The target was the putative Se/S carrier protein-like domain-containing protein from Syntrophomonadaceae.

Target sequence: MSNLIKAEKYALFTFNTTSHALKAEKVLKALGAEFLIVPTLREISSSCGLSVKLSWENIEKYYNDLLENKVPVEGVFRVEKEGKKNNITKIEMA

Starting minibinder sequence: GLSPEEEVLALMAEYQPGFEELVAEGAELLGEDDEFDDDLDDDEEFLEELDEDDDLSEETIQAKTYYYIFRKQVKLLRKEQES

The two are predicted to dock like this:
């Protein structure tokens, strides 16, 4: 958890609604996942202001876990913090 | 150092610079109702409140949502400090 809090390389999942974001939190907690709920980065355009922060290596697993639990994910982003700015790449999930 | 409240505000501000101001607005909107502070962190009750008032502006919804999440995170951090 503390490593994820200060991580400068991480992933964000965005959601269409607050309900979806909160359900994602509940599902991921039940799975014992390592994640954080954070405000969506100002640089990212999203329908909902909440995001799930996770490690890059967990993107595929947790994305699939959410789909299996009927929680749609709006977008998936890789973020790398470089000093005062973020390098953001949107990931296309199959 | 920082209190649990200050730690959560600093963390969230890295993602949304106006987070603290939105939290303050959300606190006023959800009120000082001590009854909500008892059990707290009931996502279903919070979501029902949002659904019942469909006329809310996006900014108001965001303020209420950020206040709700802020309280949840502060509570979790306090529990960790008590252990």
């Amino acid at each position: 958890m503390s490593n994820l809090i200060k991580a400068e390389k991480y992933a964000l999942f965005t959601f269409n609604t607050t309900s979806h974001a909160l359900k994602a939190e509940k599902v991921l907690k039940a799975l014992g996942a390592e994640f954080l709920i954070v405000p969506t980065l100002r640089e990212i355009s999203s329908s909902c202001g909440l995001s799930v922060k996770l490690s890059w290596e967990n993107i595929e697993k947790y994305y699939n876990d959410l789909l299996e639990n009927k929680v749609p994910v709006e977008g998936v982003f890789r973020v790398e913090k470089e000093g005062k700015k973020n390098n953001i790449t949107k990931i296309e999930m199959a | 150092g920082l209190s649990p409240e200050e730690e959560v505000l600093a963390l969230m501000a890295e993602y949304q610079p106006g987070f603290e101001e939105l939290v303050a607005e959300g606190a006023e909107l959800l009120g000082e109702d001590d009854e909500f502070d008892d059990d707290l962190d009931d996502d279903e009750e919070f979501l029902e409140e949002l659904d019942e008032d469909d006329d809310l502006s996006e900014e108001t919804i965001q303020a209420k949502t950020y206040y709700y999440i802020f309280r949840k995170q502060v509570k979790l951090l306090r529990k960790e400090q008590e252990s």

All structures and effects on binding described here came from computation rather than experiment.

## Variant 1: Y15F and F19L

With Y15F and F19L in the starting design, the first template, the modelled interface deteriorated sharply. The binder's Tyr15, in helix 1, had rested against target residues Tyr10, Val38, Pro39 and Leu41 and hydrogen-bonded to Lys53. Phenylalanine preserved the packing but, having no hydroxyl, lost that bond. In helix 2, Leu19 touched the target's Pro39 as Phe19 had. Neither mutation could be blamed individually.

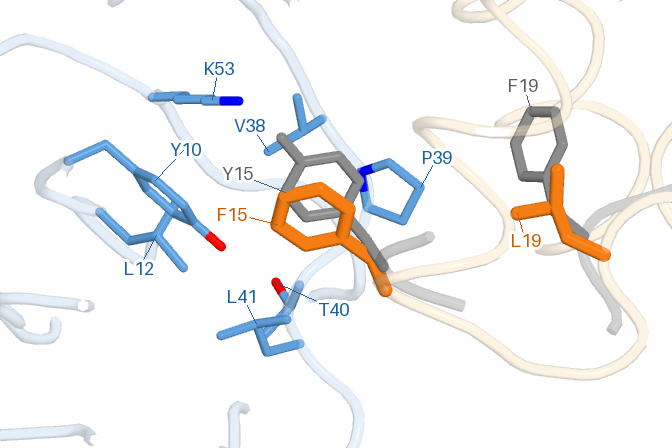
Y15F and F19L, with old side chains in gray, new ones in orange, and target residues including Tyr10, Pro39 and Lys53 in blue. Each close-up shows one of several predicted models, with close polar atoms joined by dashes; the text follows the consensus of the predictions, so the two can differ.

## Variant 2: Y15A and T65V

Combining Y15A with T65V made the modelled interface deteriorate severely. The binder could not be placed reliably, leaving its new contacts unknown. Alanine removed the ring that had covered the target's Val38 and its neighbours, a plausible cause, although replacing Thr65, in helix 5 beside the target's Leu50, may also have mattered.

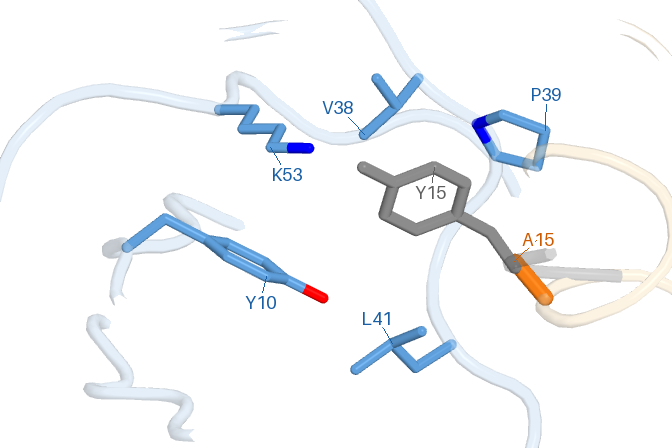
Y15A with target residues Tyr10, Val38, Pro39, Leu41 and Lys53.

## Variant 3: Q16R and I69R

After Q16R and I69R, the modelled interface deteriorated. Arg16, in the loop following helix 1, still touched the target's Pro39. In helix 5, Ile69 had lain against the target's Ile37 and Leu50; arginine gave up Leu50 and formed a salt bridge with the target's Glu25, and the binder shifted. The new charge pair may have been poor compensation for disturbed hydrophobic packing.

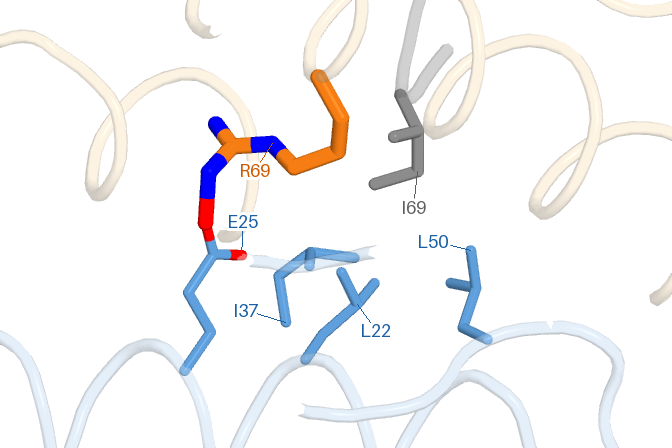
I69R among target residues Leu22, Glu25, Ile37 and Leu50.

## Variant 4: L11E and D43P

The mutations L11E and D43P improved the modelled interface. In helix 1, Leu11 had only grazed the target's Ile5, whereas Glu11 lay against both Ile5 and the positively charged Lys6. In helix 4, Asp43 had touched the target's Leu22 while holding a negative charge near Glu25. Proline removed that charge and fitted against the target's Leu22, Glu25 and Lys26. Better charge matching and packing at either site could explain the gain. This variant became the template.

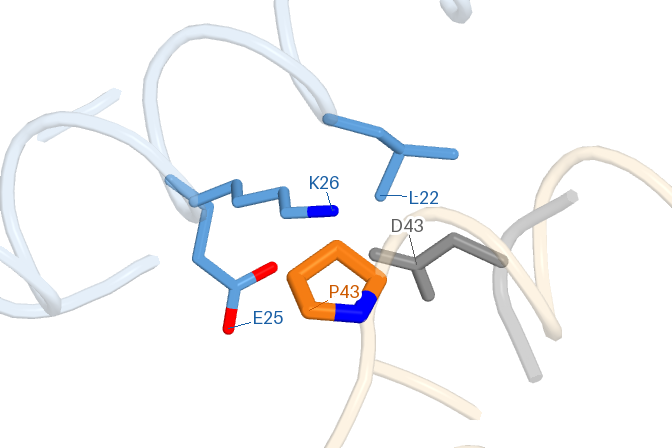
D43P beside target residues Leu22, Glu25 and Lys26.

## Variant 5: E11I and Q16P

When E11I and Q16P were introduced, the modelled interface deteriorated greatly, and no dependable binding geometry emerged. In the template, Gln16 had contacted the target's Pro39 and Arg42 and hydrogen-bonded to the backbone of Thr40. Proline cannot donate a hydrogen bond and may have distorted the loop, while Ile11 removed the charge facing the target's Lys6.

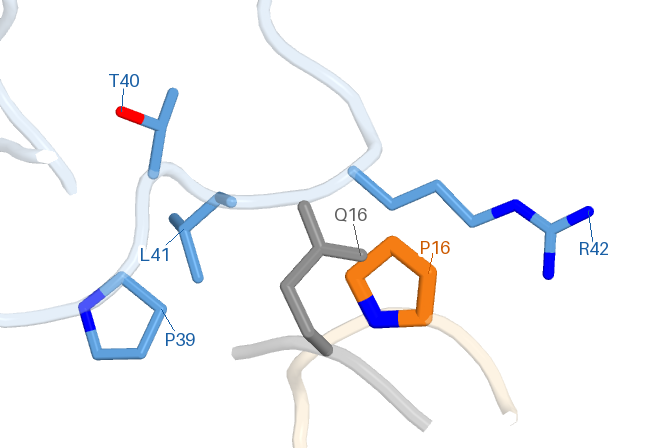
Q16P with target residues Pro39, Thr40, Leu41 and Arg42.

## Variant 6: E11V and F19Y

Pairing E11V with F19Y caused the modelled interface to deteriorate. Val11 retained contact with the target's Ile5 but not Lys6, perhaps because it was short and uncharged. Tyr19 met the target's Pro39 as before. Farther away, the binder's Tyr68 lost its hydrogen bond to the target's Glu25, so the cost may not have been purely local.

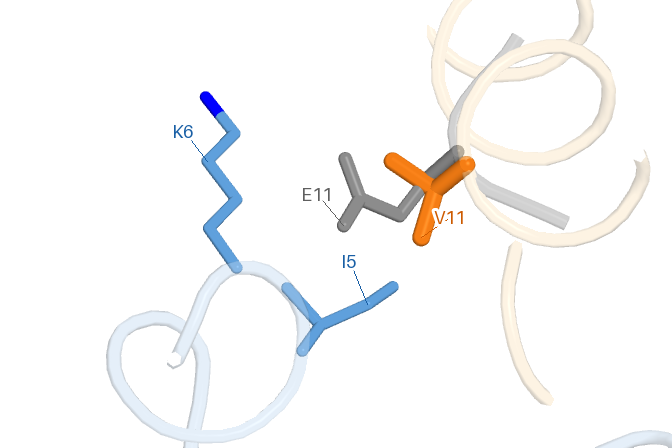
E11V next to target residues Ile5 and Lys6.

## Variant 7: P43Y and L77M

In the variant carrying P43Y and L77M, the modelled interface deteriorated. Tyr43 only brushed the target's Leu22 and Glu25, suggesting that a bulky ring fitted this helical surface less well than compact proline. In helix 5, Met77 reached the target's Ile5 and Lys6, where leucine had made no consistent contact, but this did not rescue the pair.

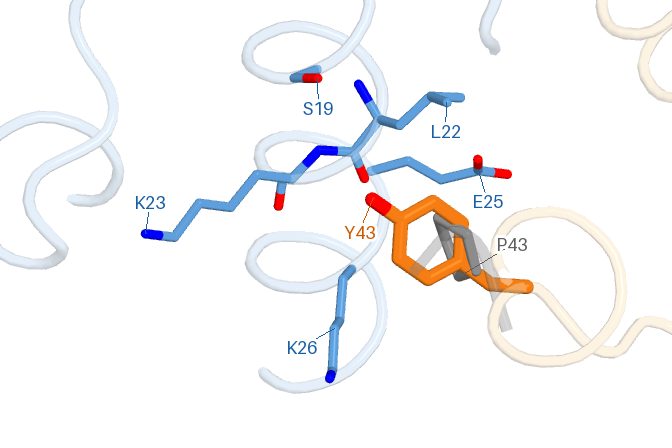
P43Y with nearby target residues, including Leu22, Glu25 and Lys26.

## Variant 8: E11D and K72R

With E11D and K72R, the modelled interface deteriorated, although both mutations conserved charge. The shorter Asp11 lost the target's Lys6 and scarcely reached Ile5. In helix 5, Arg72 kept the salt bridge to the target's Glu25 and stayed near the like-charged Lys29, but lost lysine's contact with Ile37. Side-chain length and shape apparently mattered in addition to charge.

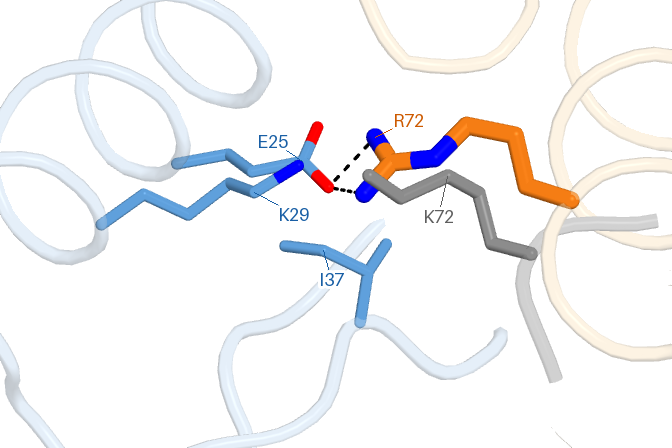
K72R with target residues Glu25, Lys29 and Ile37.

## Variant 9: E44D and Q73N

Introducing E44D and Q73N improved the modelled interface. In helix 4, the template's Glu44 had simply rested against the target's Lys26; Asp44 added a salt bridge to it. In helix 5, Asn73 preserved glutamine's hydrogen bond to the backbone of the target's Ile37. Shorter side chains may have made these polar contacts with less loss of flexibility, though their contributions were not separated. Both mutations were carried forward in the new template.

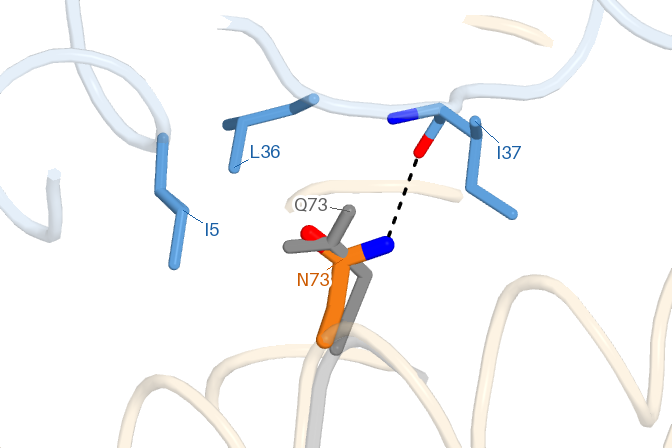
Q73N near target residues Ile5, Leu36 and Ile37.

## Variant 10: Q62T and Y68F

Under Q62T and Y68F, both in helix 5, the modelled interface deteriorated sharply. Tyr68 had nestled among the target's Leu22, Glu25, Ile37 and Leu50, hydrogen-bonding to Glu25. Phe68 retained only a glancing contact with Glu25, which suggested that the hydroxyl had helped seat the ring. Thr62 also lost glutamine's marginal contact with the target's Gly49 and could have shared responsibility.

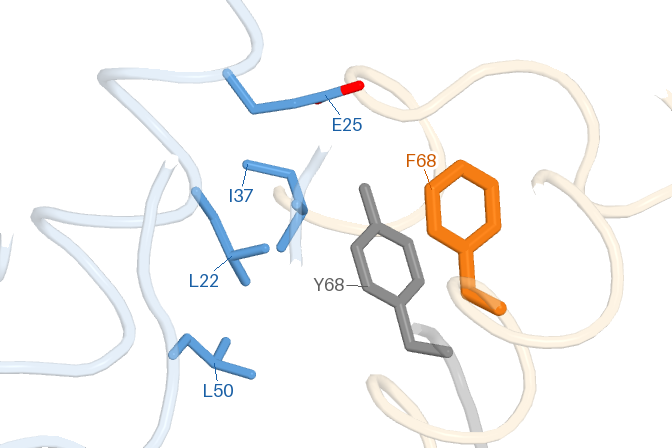
Y68F among target residues Leu22, Glu25, Ile37 and Leu50.

## Variant 11: P4V and Y15L

P4V and Y15L left the modelled interface essentially unchanged, and the template was retained. Binder position 4, in helix 1, made no lasting target contact with either side chain. Leu15 lost the hydrogen bond to the target's Lys53 but kept the packing against Tyr10, Val38, Pro39 and Leu41 and the main-chain hydrogen bond with Arg42. The bond to Lys53 therefore appeared dispensable, and its loss alone was unlikely to explain variant 1.

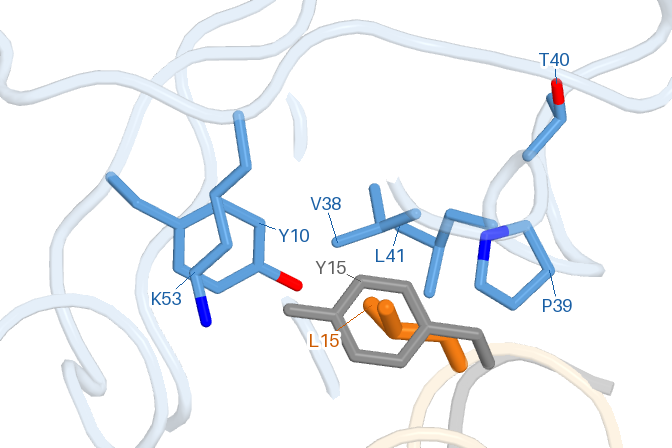
Y15L with target residues including Tyr10, Val38, Pro39 and Leu41.

## Variant 12: P4V and E52A

When P4V was paired with E52A, the modelled interface held steady. Neither binder position 4 nor position 52, in helix 4, engaged the target before or after mutation, consistent with the neutral result. Neither change was kept.

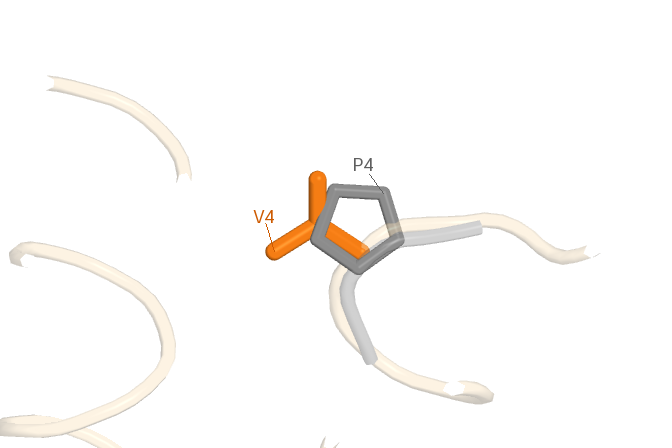
P4V, with no target residue near enough to be shown.

## Variant 13: P4V and E82Q

P4V together with E82Q made no appreciable difference to the modelled interface. Like position 4, binder position 82 in helix 5 had no stable target partner, whether charged or neutral. The template stayed as it was.

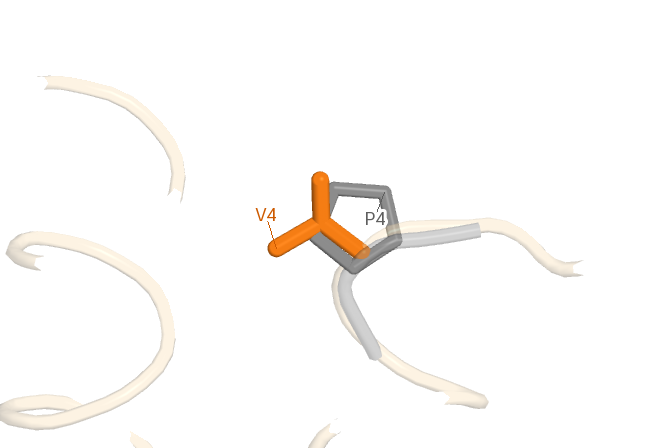
The P4V site, too distant from the target for any of its residues to appear.

## Variant 14: Y15F and K72R

On combining Y15F with K72R, the modelled interface deteriorated greatly. Phe15 kept tyrosine's packing and also touched the target's Leu12 and Lys53, without the hydrogen bond. Arg72 retained the salt bridge to the target's Glu25 but left Ile37, and the binder's Tyr68 withdrew from the target's Ile37 and Leu50. Both variants containing Phe15 had thus fared badly, each with a second mutation. The contacts at position 15 did not explain why leucine would be better tolerated.

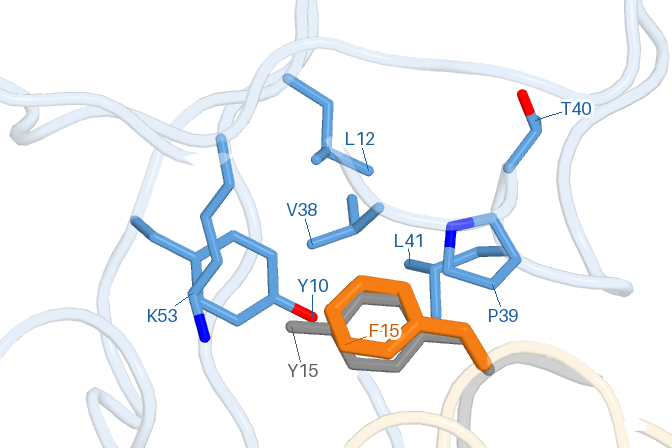
Y15F with target residues including Tyr10, Leu12, Pro39 and Lys53.

## Variant 15: E7M and T65S

After E7M and T65S, the modelled interface was much the same, and neither mutation was adopted. In helix 1, Met7 still touched the target's Lys6 but lacked glutamate's salt bridge, which was apparently expendable. Ser65 maintained contact with the target's Leu50 without threonine's methyl group. The binder's Tyr68 lost the target's Ile37 and Leu50 here too, so that loss alone seemed insufficient to explain variant 14.

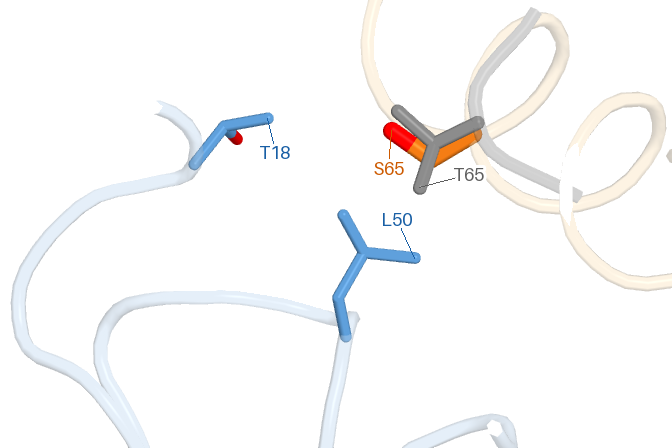
T65S beside target residues Thr18 and Leu50.

## Variant 16: E11Y and N73Y

The mutations E11Y and N73Y made the modelled interface deteriorate severely. Tyr11 hydrogen-bonded to the target's Lys53 and Ile5 backbone but abandoned Lys6. Tyr73 kept the bond to the target's Ile37 backbone and added contact with Leu36. Meanwhile, the binder's Glu7 parted from the target's Lys6, and Gln16 lost its bond to the target's Thr40. Accommodating the large rings may have cost more than their new contacts supplied.

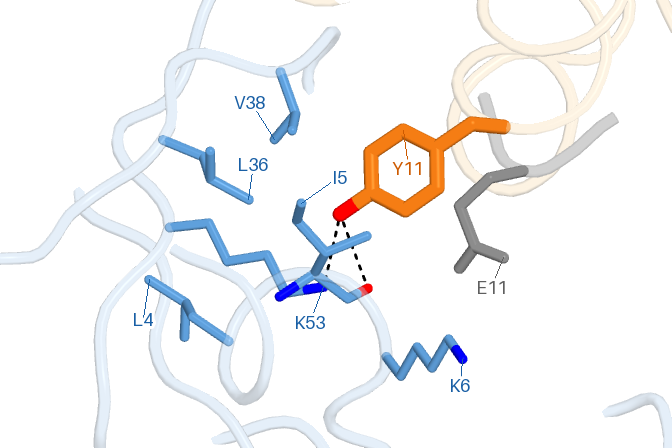
E11Y with target residues including Ile5, Lys6 and Lys53.

## Variant 17: E7D and L76I

With E7D and L76I, the modelled interface neither improved nor deteriorated appreciably, so the template stood. Asp7 hardly reached the target's Lys6, again suggesting that this salt bridge was optional. In helix 5, Ile76 kept leucine's contact with the target's Met1 and added Leu36, without net benefit.

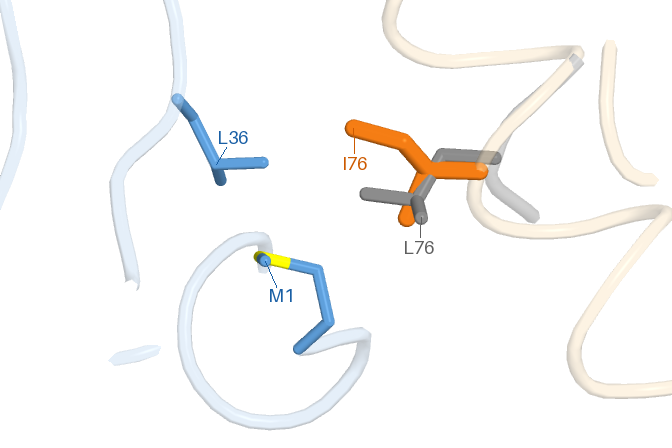
L76I near target residues Met1 and Leu36.

## Variant 18: P43Q and L47F

Following P43Q and L47F, both in helix 4, the modelled interface deteriorated. Gln43 touched the target's Leu22 and hydrogen-bonded to Glu25, but lost proline's packing against Glu25 and Lys26. Phe47 stayed on the target's Leu22 while losing Ser19. As in variant 7, larger side chains seemed to fit this target helix less closely.

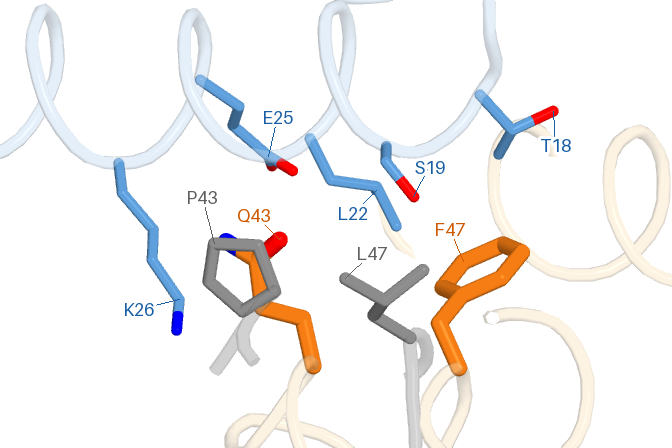
P43Q and L47F with target residues Thr18, Ser19, Leu22, Glu25 and Lys26.

## What the predictions favored

The best design was variant 9, carrying L11E, D43P, E44D and Q73N. Its interface was confidently predicted and greatly improved over that of the starting design.

Final sequence: GLSPEEEVLAEMAEYQPGFEELVAEGAELLGEDDEFDDDLDDPDEFLEELDEDDDLSEETIQAKTYYYIFRKNVKLLRKEQES

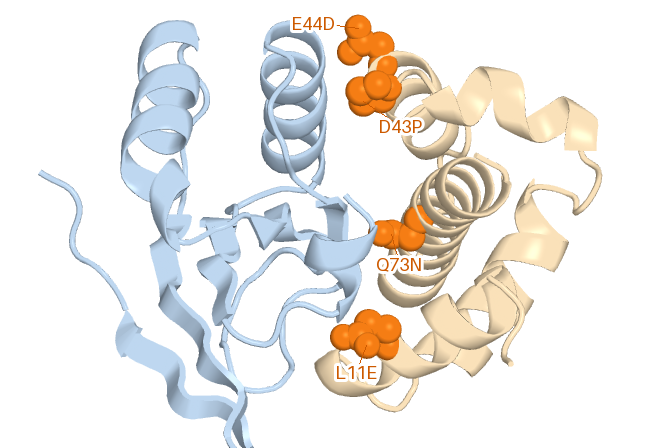
The final complex, with the target in pale blue, the binder in pale orange and side chains that differ from the start as orange spheres.

The predictions favored a binder that covered the target's hydrophobic Ile37, Val38, Pro39 and Leu50, using Met12, Tyr15, Phe19, Tyr66, Tyr68 and Ile69. Position 15 accepted tyrosine or leucine, while the best design kept a hydroxyl-bearing ring at 68 and a nonpolar side chain at 69. Around this core, the binder's Gln16 and Asn73 supplied hydrogen bonds to the target's backbone.

Against the target helix bearing Leu22, Glu25 and Lys26, the preferred binder residues were a compact, uncharged Pro43, a short, acidic Asp44, an aliphatic Leu47 and a basic Lys72. Beside the target's Ile5 and Lys6, glutamate at binder position 11 appeared to offer a suitable reach and charge. Binder positions 4, 7, 52, 65, 76 and 82 each tolerated at least one substitution.

The predictions disfavored variants with alanine or phenylalanine at binder position 15, proline at 16, phenylalanine at 68, arginine at 69 or 72, bulkier residues at 43, 47 or 73, or replacements for Glu11. Because these mutations came in pairs, each warning remained an inference. Overall, the modelled interface was best when complementary charges were added with the existing packing largely preserved.